The target is a pyridoxamine 5'-phosphate oxidase N-terminal domain-containing protein from the Terrabacteria group.

Target sequence: MSQNAETLKGRFGKARVARLATTSASGIPHLVPVVFALQDDVVVIAVDQKPKSTTDLKRIRNIRANSRVSLLADEYDDADWSRLWWVRADGSARVVTEGAQREEALAWLCAKYNQYRKARPDGPVIWIDITAVSGWSYTS

Starting nanobody, numbered sequentially along the chain: QLQLVESGGGLVQAGGSLRLSCTASGSTNLMGWFRQGPGKEREFVAYIIVDDGITYYADSVKGRFTISRDNAKNTLYLQMNSLKSEDTAVYYCAALTVEPRARMVWGKGTRVTVSS

Here is the predicted structure of the unmutated complex.
């Protein structure tokens, strides 16, 4: 069990983009693409301090109202289905606006994404404690 | 297992300087310094991205502290100038390991005391 979960987390952590699912207090789903970093059982996502779109505001409002979130990463290759897989990570999210945890999260993101090294995020971080991982691949 | 060994802490008068060192036993993606003062939460000081040398500093230390790295010695440095009493803390070296699973590793810390 733990080897399978570690394999799934490894595949998930190498992905460059995931889809983040949040829900409103009334249960309305919201799904957007994100870039992220995985450290142990923690996923972190940076947010702009002054978001220009309702998408950024909705994510934060949803997480503050309902901390349960999921992330999905996958790969599809039309030419070679042996490469198909998906991994879903489920967890509890919170918004971190300052302090050492915010700076650690930004360090993880800057190590993974060149764009964040060029333009360091100045807003909060979504901090997600992963509690379950599930996945599938065509060849296994 | 990545090991981090800090050195260079000590007692210094306000306005003085110290240089901290941290030697890593293996490859890292990122190295940095955090600190924890008496009765305070741990706070970020500085880090350096290993592959391109980009640095980041906390506002409280900009212009006074310089982070650098010697690749041949696999050693991280923190040059601390114009020290203030509020710089008194235990300074921790931190590093982010390389694949297969990146994780943050911490040193045991080295104490810096700035006397007025």
């Amino acid at each position: 069990m733990s080897q399978n979960a570690e394999t799934l987390k490894g595949r998930f952590g190498k992905a460059r983009v995931a889809r983040l699912a949040t829900t409103s207090a009334s249960g309305i789903p919201h799904l957007v693409p994100v870039v992220f970093a995985l450290q142990d059982d923690v996923v972190v996502i940076a947010v702009d301090q002054k978001p220009k779109s309702t998408t950024d505001l909705k994510r934060i409002r949803n997480i503050r109202a309902n901390s349960r979130v999921s992330l999905l990463a996958d790969e599809y290759d039309d030419a070679d289905w042996s490469r198909l897989w998906w991994v879903r990570a489920d967890g509890s999210a919170r918004v971190v606006t300052e302090g050492a945890q915010r700076e650690e999260a930004l360090a993880w993101l800057c190590a993974k994404y060149n764009q964040y090294r060029k333009a360091r995020p100045d807003g909060p971080v979504i901090w997600i404690d992963i509690t379950a991982v599930s996945g599938w691949s065509y060849t296994s | 297992q990545l090991q981090l060994v800090e050195s260079g802490g000590g007692l210094v008068q306000a306005g003085g300087s110290l240089r901290l060192s941290c030697t890593a036993s293996g490859s890292t993606n990122l190295m940095g310094w955090f600190r924890q003062g008496p009765g305070k939460e741990r706070e970020f000081v500085a880090y350096i991205i290993v592959d391109d040398g980009i640095t980041y500093y906390a506002d409280s230390v900009k212009g006074r502290f310089t982070i650098s790295r010697d690749n041949a010695k696999n050693t991280l440095y923190l040059q601390m100038n114009s020290l203030k009493s509020e710089d008194t803390a235990v300074y921790y070296c931190a590093a982010l390991t390389v694949e297969p699973r990146a994780r943050m590793v911490w040193g045991k810390g080295t104490r810096v005391t700035v006397s007025s």

All structures and outcomes here are computed predictions, untested by experiment.

The first variant carries Arg101His in the binder's CDR3 loop, and predicted binding holds about level. Arginine forms a salt bridge with target Glu6 and a hydrogen bond to the backbone of target Asp40, but it also lies against the like-charged target Lys9. Histidine only grazes this area, so the lost attraction and the relieved repulsion may cancel. The starting design remains the template, the best design so far, on which each new variant is built.

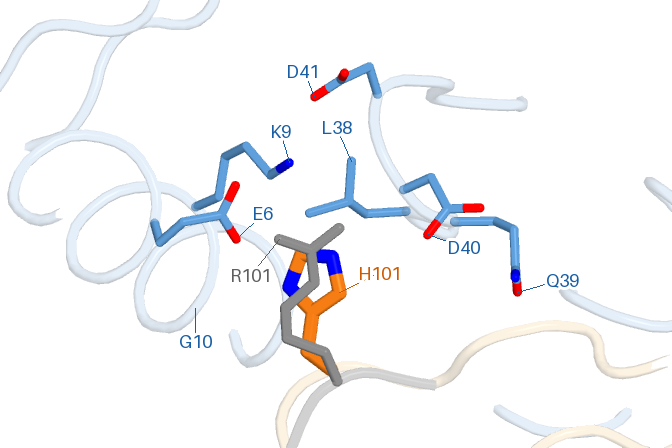
Arg101His near target Glu6, Lys9 and Asp40, with the old side chain gray, the new one orange and target residues blue. Dashes in these pictures mark polar contacts in a single prediction; the text counts only contacts that most of the models share.

The variant with Tyr56Met and Leu96Phe is predicted to associate far less readily than the template. Binder Tyr56, flanking CDR2, rests on target Cys110 and Arg120 and hydrogen bonds to the backbone of target Arg117, while binder Leu96 in CDR3 meets target Trp108. The variant has no reliable bound structure. Methionine lacks the tyrosine hydroxyl and phenylalanine may be too bulky, but their effects cannot be separated.

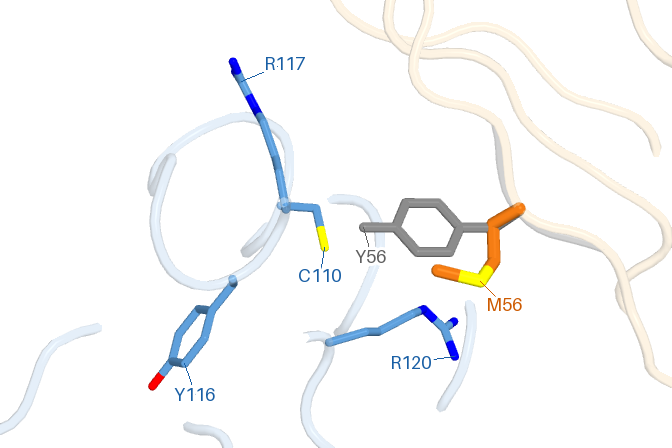
Tyr56Met, overlaid on the template's pose, beside target Cys110, Arg117 and Arg120.

Introduced together, Ile54Asn, Glu99Gln and Arg103Tyr impair predicted binding. In the template, CDR2 residue Ile54 leans on target Arg117, whereas CDR3 residues Glu99 and Arg103 only brush the target. Losing the nonpolar isoleucine is a plausible cause, though the variant's placement is too uncertain to tell.

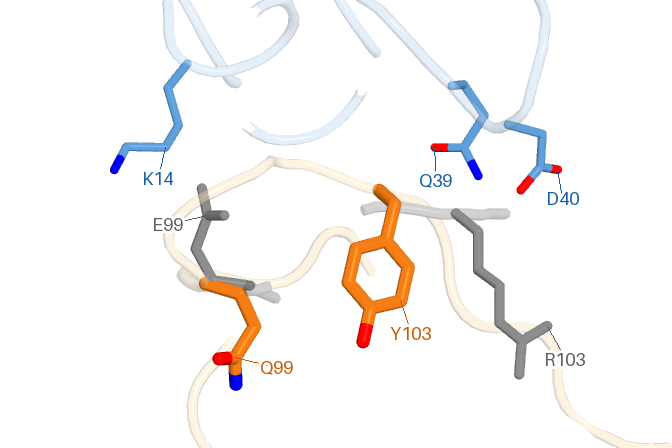
Arg103Tyr and Glu99Gln with target Lys14, Gln39 and Asp40.

With Val50Thr and Ala102Leu, the nanobody is expected to bind far more strongly. Binder position 50 makes no lasting contact as either residue. In CDR3, Ala102 hardly reaches the target, but leucine packs against Gln39 on a target strand and Trp108 on a target helix. Filling that space probably explains the gain, although neither replacement is tested alone. Binder Leu96 and Val98 also gain contacts with target Ala107 and Ala111 respectively, and binder Tyr56 gains a hydrogen bond to target Arg120. Both replacements enter the template.

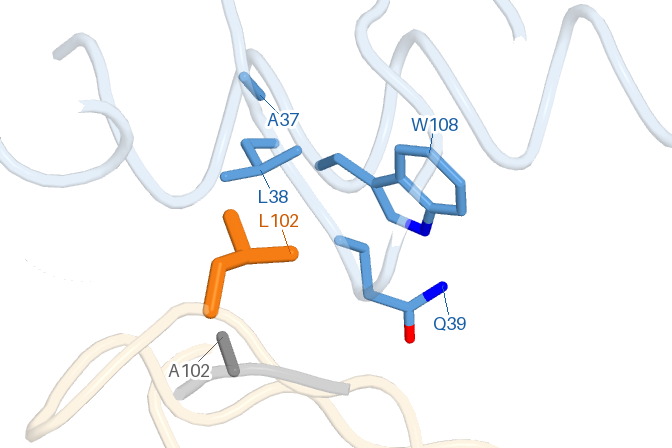
Ala102Leu with target Leu38, Gln39 and Trp108.

Next comes Ile49Gly in CDR2, and modelled binding improves. Isoleucine presses on target Arg117, which glycine scarcely touches. Binder Leu30 now reaches that arginine and binder Ile54 meets target Lys118, although other contacts go, including the salt bridge from binder Asp51 to target Arg117. Removing the side chain may let its neighbours settle more comfortably against the helix. Gly49 is carried forward.

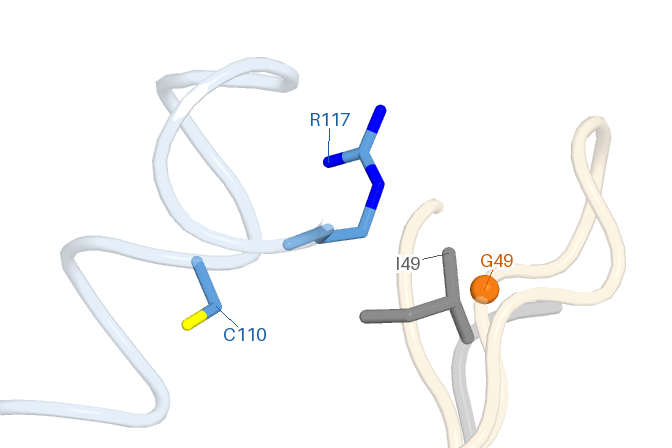
Ile49Gly with target Cys110 and Arg117.

The Leu30Tyr variant is computed to associate about as readily as the template. Either side chain at this CDR1 position covers target Ala107, Cys110, Ala111 and Arg117. Tyrosine adds a hydrogen bond to target Arg120 without a clear benefit, perhaps because both partners give up bonds to water to make it. The template keeps Leu30.

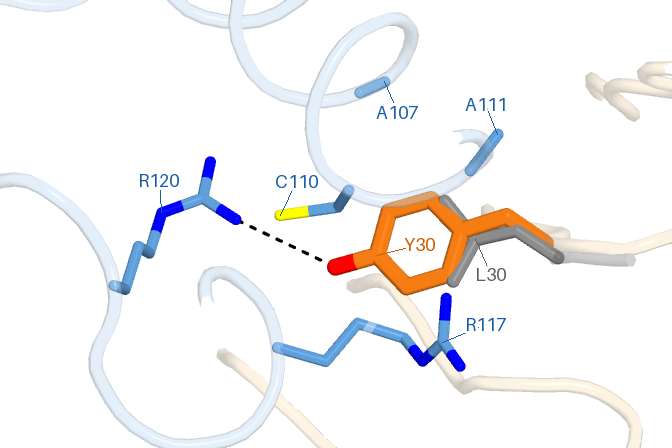
Leu30Tyr among target Ala107, Cys110, Ala111, Arg117 and Arg120.

Placed in CDR3, Leu102Phe and Arg103Asn severely impair predicted binding. Binder Leu102 sits against target Gln39 and Trp108, while binder Arg103 barely reaches the same glutamine. No dependable complex emerges for the variant. A rigid ring may not fit where leucine does, though the lost positive charge could also matter.

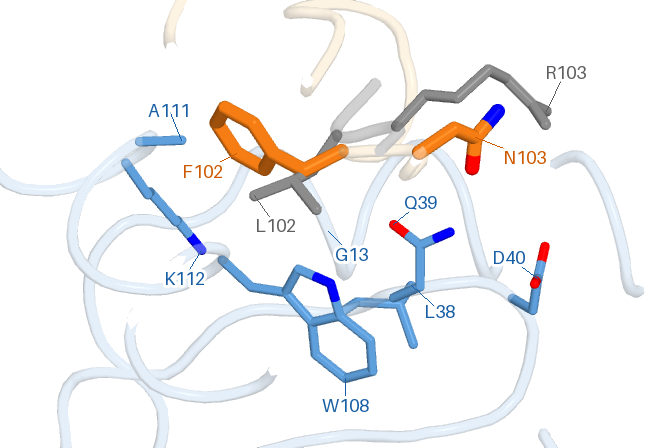
Leu102Phe and Arg103Asn near target Gln39, Asp40 and Trp108.

With Tyr47Asp and Asp52Gln, the nanobody is expected to bind far less strongly. Binder Tyr47, just before CDR2, lies against target Cys110 and Arg120. Aspartate there instead forms a salt bridge with target Arg117, while binder position 52 loses its own bridge to that residue. The nanobody shifts, and its Phe44 leaves target Glu103. Relocating the negative charge apparently cannot make up for the lost packing and the original bridge.

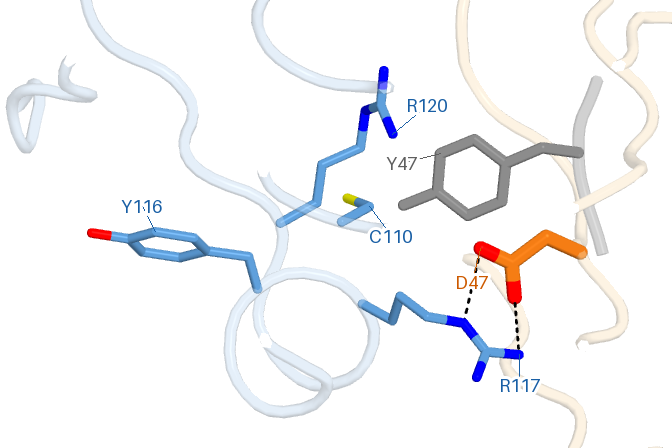
Tyr47Asp with target Cys110, Arg117 and Arg120.

For Tyr56Leu, Val98Ile and Leu102Ser together, modelled binding worsens sharply. In an altered pose, binder Leu56 still reaches target Arg120, but binder Ile98 loses the hold that valine has on target Ala111. Binder Ser102 offers a backbone hydrogen bond to target Trp108 in place of leucine's packing. The loss of nonpolar contact along CDR3 is a likely contributor.

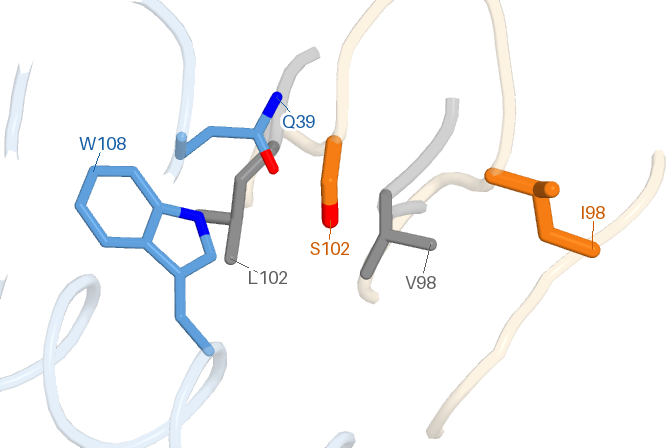
Leu102Ser and Val98Ile near target Gln39 and Trp108, with the template overlaid on the variant's pose.

The Pro100Val variant is predicted to associate far less readily than the template. Binder Pro100 only skims target Lys14, and the variant cannot be placed with confidence, so contacts do not explain the result. Proline restricts the backbone and may hold CDR3 in a shape that presents its neighbours to the target.

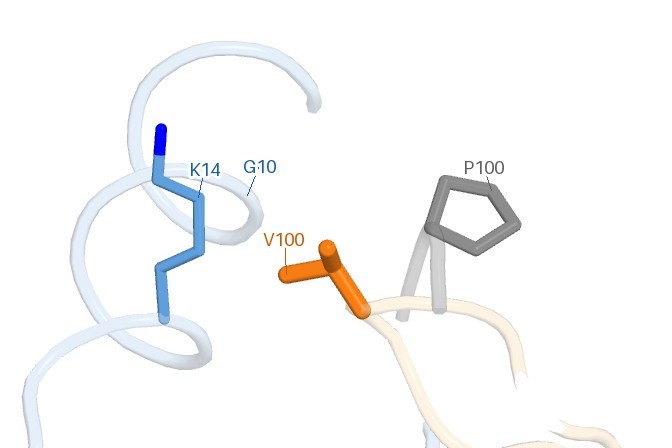
Pro100Val with target Gly10 and Lys14.

Introduced into CDR1, Asn29Phe greatly impairs predicted binding. Asparagine makes only glancing contact with target Ala111, whereas phenylalanine covers target Cys110, Ala111 and Arg117. Binder Leu30 meanwhile loses the latter two contacts, which suggests that the ring displaces a better-fitting neighbour.

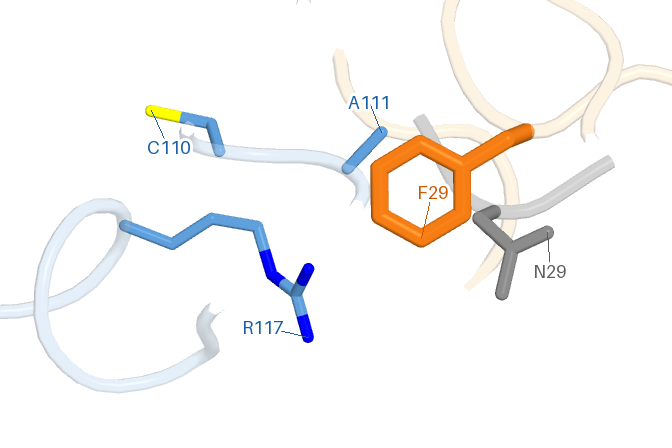
Asn29Phe with target Cys110, Ala111 and Arg117.

With Tyr47Phe and Asp52Glu, the nanobody is expected to bind far more weakly. In the template, Tyr47 contacts target Cys110 and Arg120, and Asp52 pairs with target Arg117; the variant's contacts are uncertain. Both replacements are conservative, so the missing hydroxyl, the longer acid or both seem to upset a precise geometry.

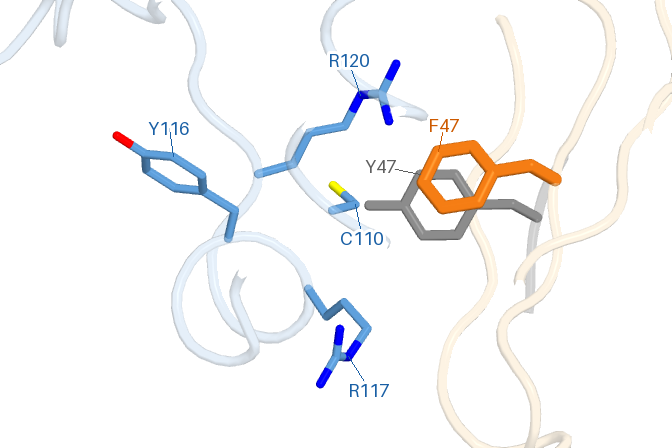
Tyr47Phe with target Cys110, Arg117 and Arg120.

The next replacement is Leu96Lys, and computed binding worsens greatly. Binder Leu96 occupies a nonpolar patch formed by target Ala107, Trp108 and Ala111. Lysine yields no trustworthy pose, probably because burying its charge on that patch is costly.

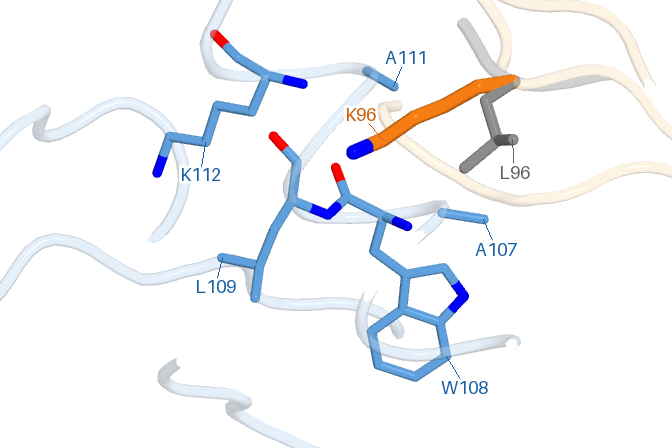
Leu96Lys, overlaid on the template's pose, beside target Ala107, Trp108 and Ala111.

The variant combining Asn29Met, Arg101Tyr and Leu102His is predicted to associate far less readily. It gives up the salt bridge from binder Arg101 to target Glu6 and puts a polar ring where binder Leu102 meets target Gln39 and Trp108. Methionine might also crowd binder Leu30. Without a reliable complex, the loss cannot be assigned to one replacement.

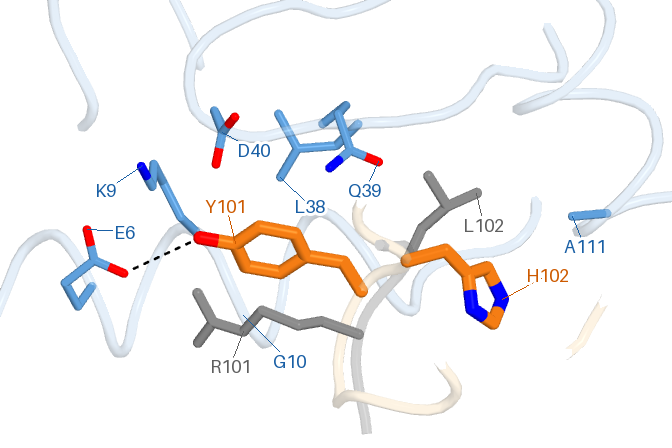
Arg101Tyr and Leu102His near target Glu6, Lys9 and Gln39.

Introduced together, Leu96Ile, Arg101Thr and Met104Thr improve predicted binding. Binder Ile96 keeps the contacts with target Ala107, Trp108 and Ala111. Binder Thr101 rests on target Gly10, giving up the salt bridge to target Glu6. Binder Thr104 loses methionine's packing on the helix, but keeps a backbone hydrogen bond to target Gln39 and adds one from its side chain. Binder Tyr47 and Tyr56 also gain hydrogen bonds to target Arg120. The compact, branched side chains may seat CDR3 better as a group, and all three enter the template.

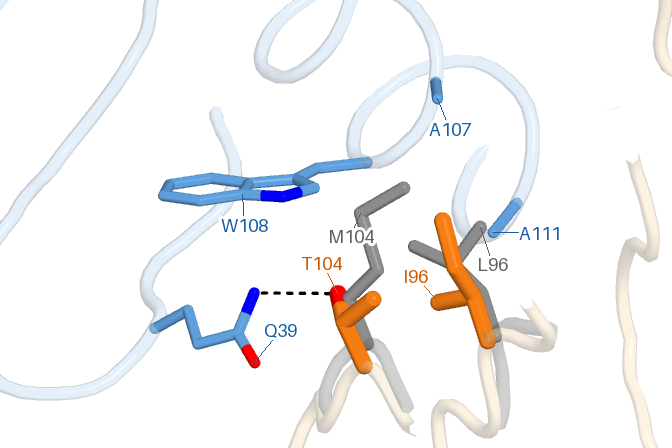
Leu96Ile and Met104Thr with target Gln39, Ala107, Trp108 and Ala111.

With Tyr47Asp, Ile96Gly and Arg103Leu, the nanobody is expected to bind far less strongly. The variant lacks the tyrosine that engages target Cys110 and Arg120 and the isoleucine that covers the patch around target Trp108, and its bound position is unresolved. These losses probably matter more than that of binder Arg103, which only grazes target Gln39.

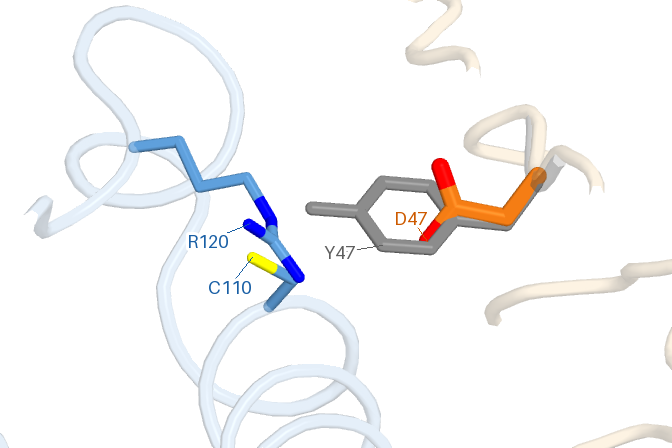
Tyr47Asp, overlaid on the template's pose, beside target Cys110 and Arg120.

The best design overall carries Ile49Gly, Val50Thr, Leu96Ile, Arg101Thr, Ala102Leu and Met104Thr. Its interface is modelled with confidence, and it is predicted to bind far better than the starting nanobody.

Final sequence: QLQLVESGGGLVQAGGSLRLSCTASGSTNLMGWFRQGPGKEREFVAYIGTDDGITYYADSVKGRFTISRDNAKNTLYLQMNSLKSEDTAVYYCAAITVEPTLRTVWGKGTRVTVSS

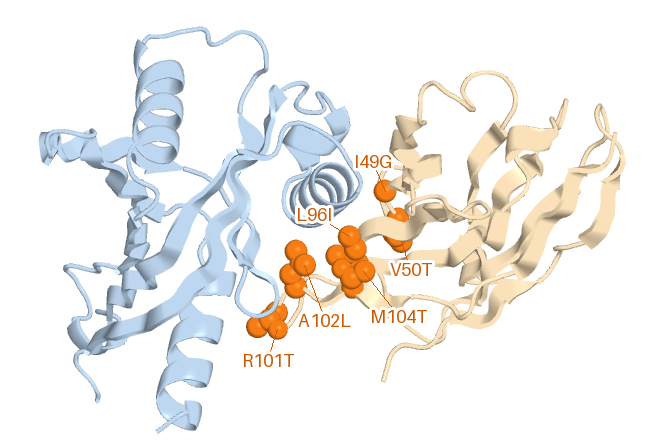
The whole final complex, with the target pale blue, the binder pale orange and side chains that differ from the start as orange spheres.

Against this target, the predictions favor medium-sized aliphatic side chains on the helix face bearing Ala107, Trp108, Cys110 and Ala111. The binder supplies leucine or isoleucine at 96, valine at 98, leucine at 102, and leucine at 30, where tyrosine also serves.

Around that core, they favor binder Tyr47 and Tyr56 against target Arg120, binder Asp52 and Ile54 against target Arg117, and a hydrogen-bonding Thr104 beside target Gln39. Framework residues Phe34, Arg42 and Phe44 extend the interface to target Glu103 and Glu104. In the binder, glycine is preferred to isoleucine at 49 and proline to valine at 100, while 101 needs no charge.

The predictions argue against a charge at binder position 96 and a large ring at 29. Less certainly, because the replacements come in combinations, they also argue against aromatic or polar residues at 102 and even conservative changes to the binder's Tyr47 and Asp52 pair.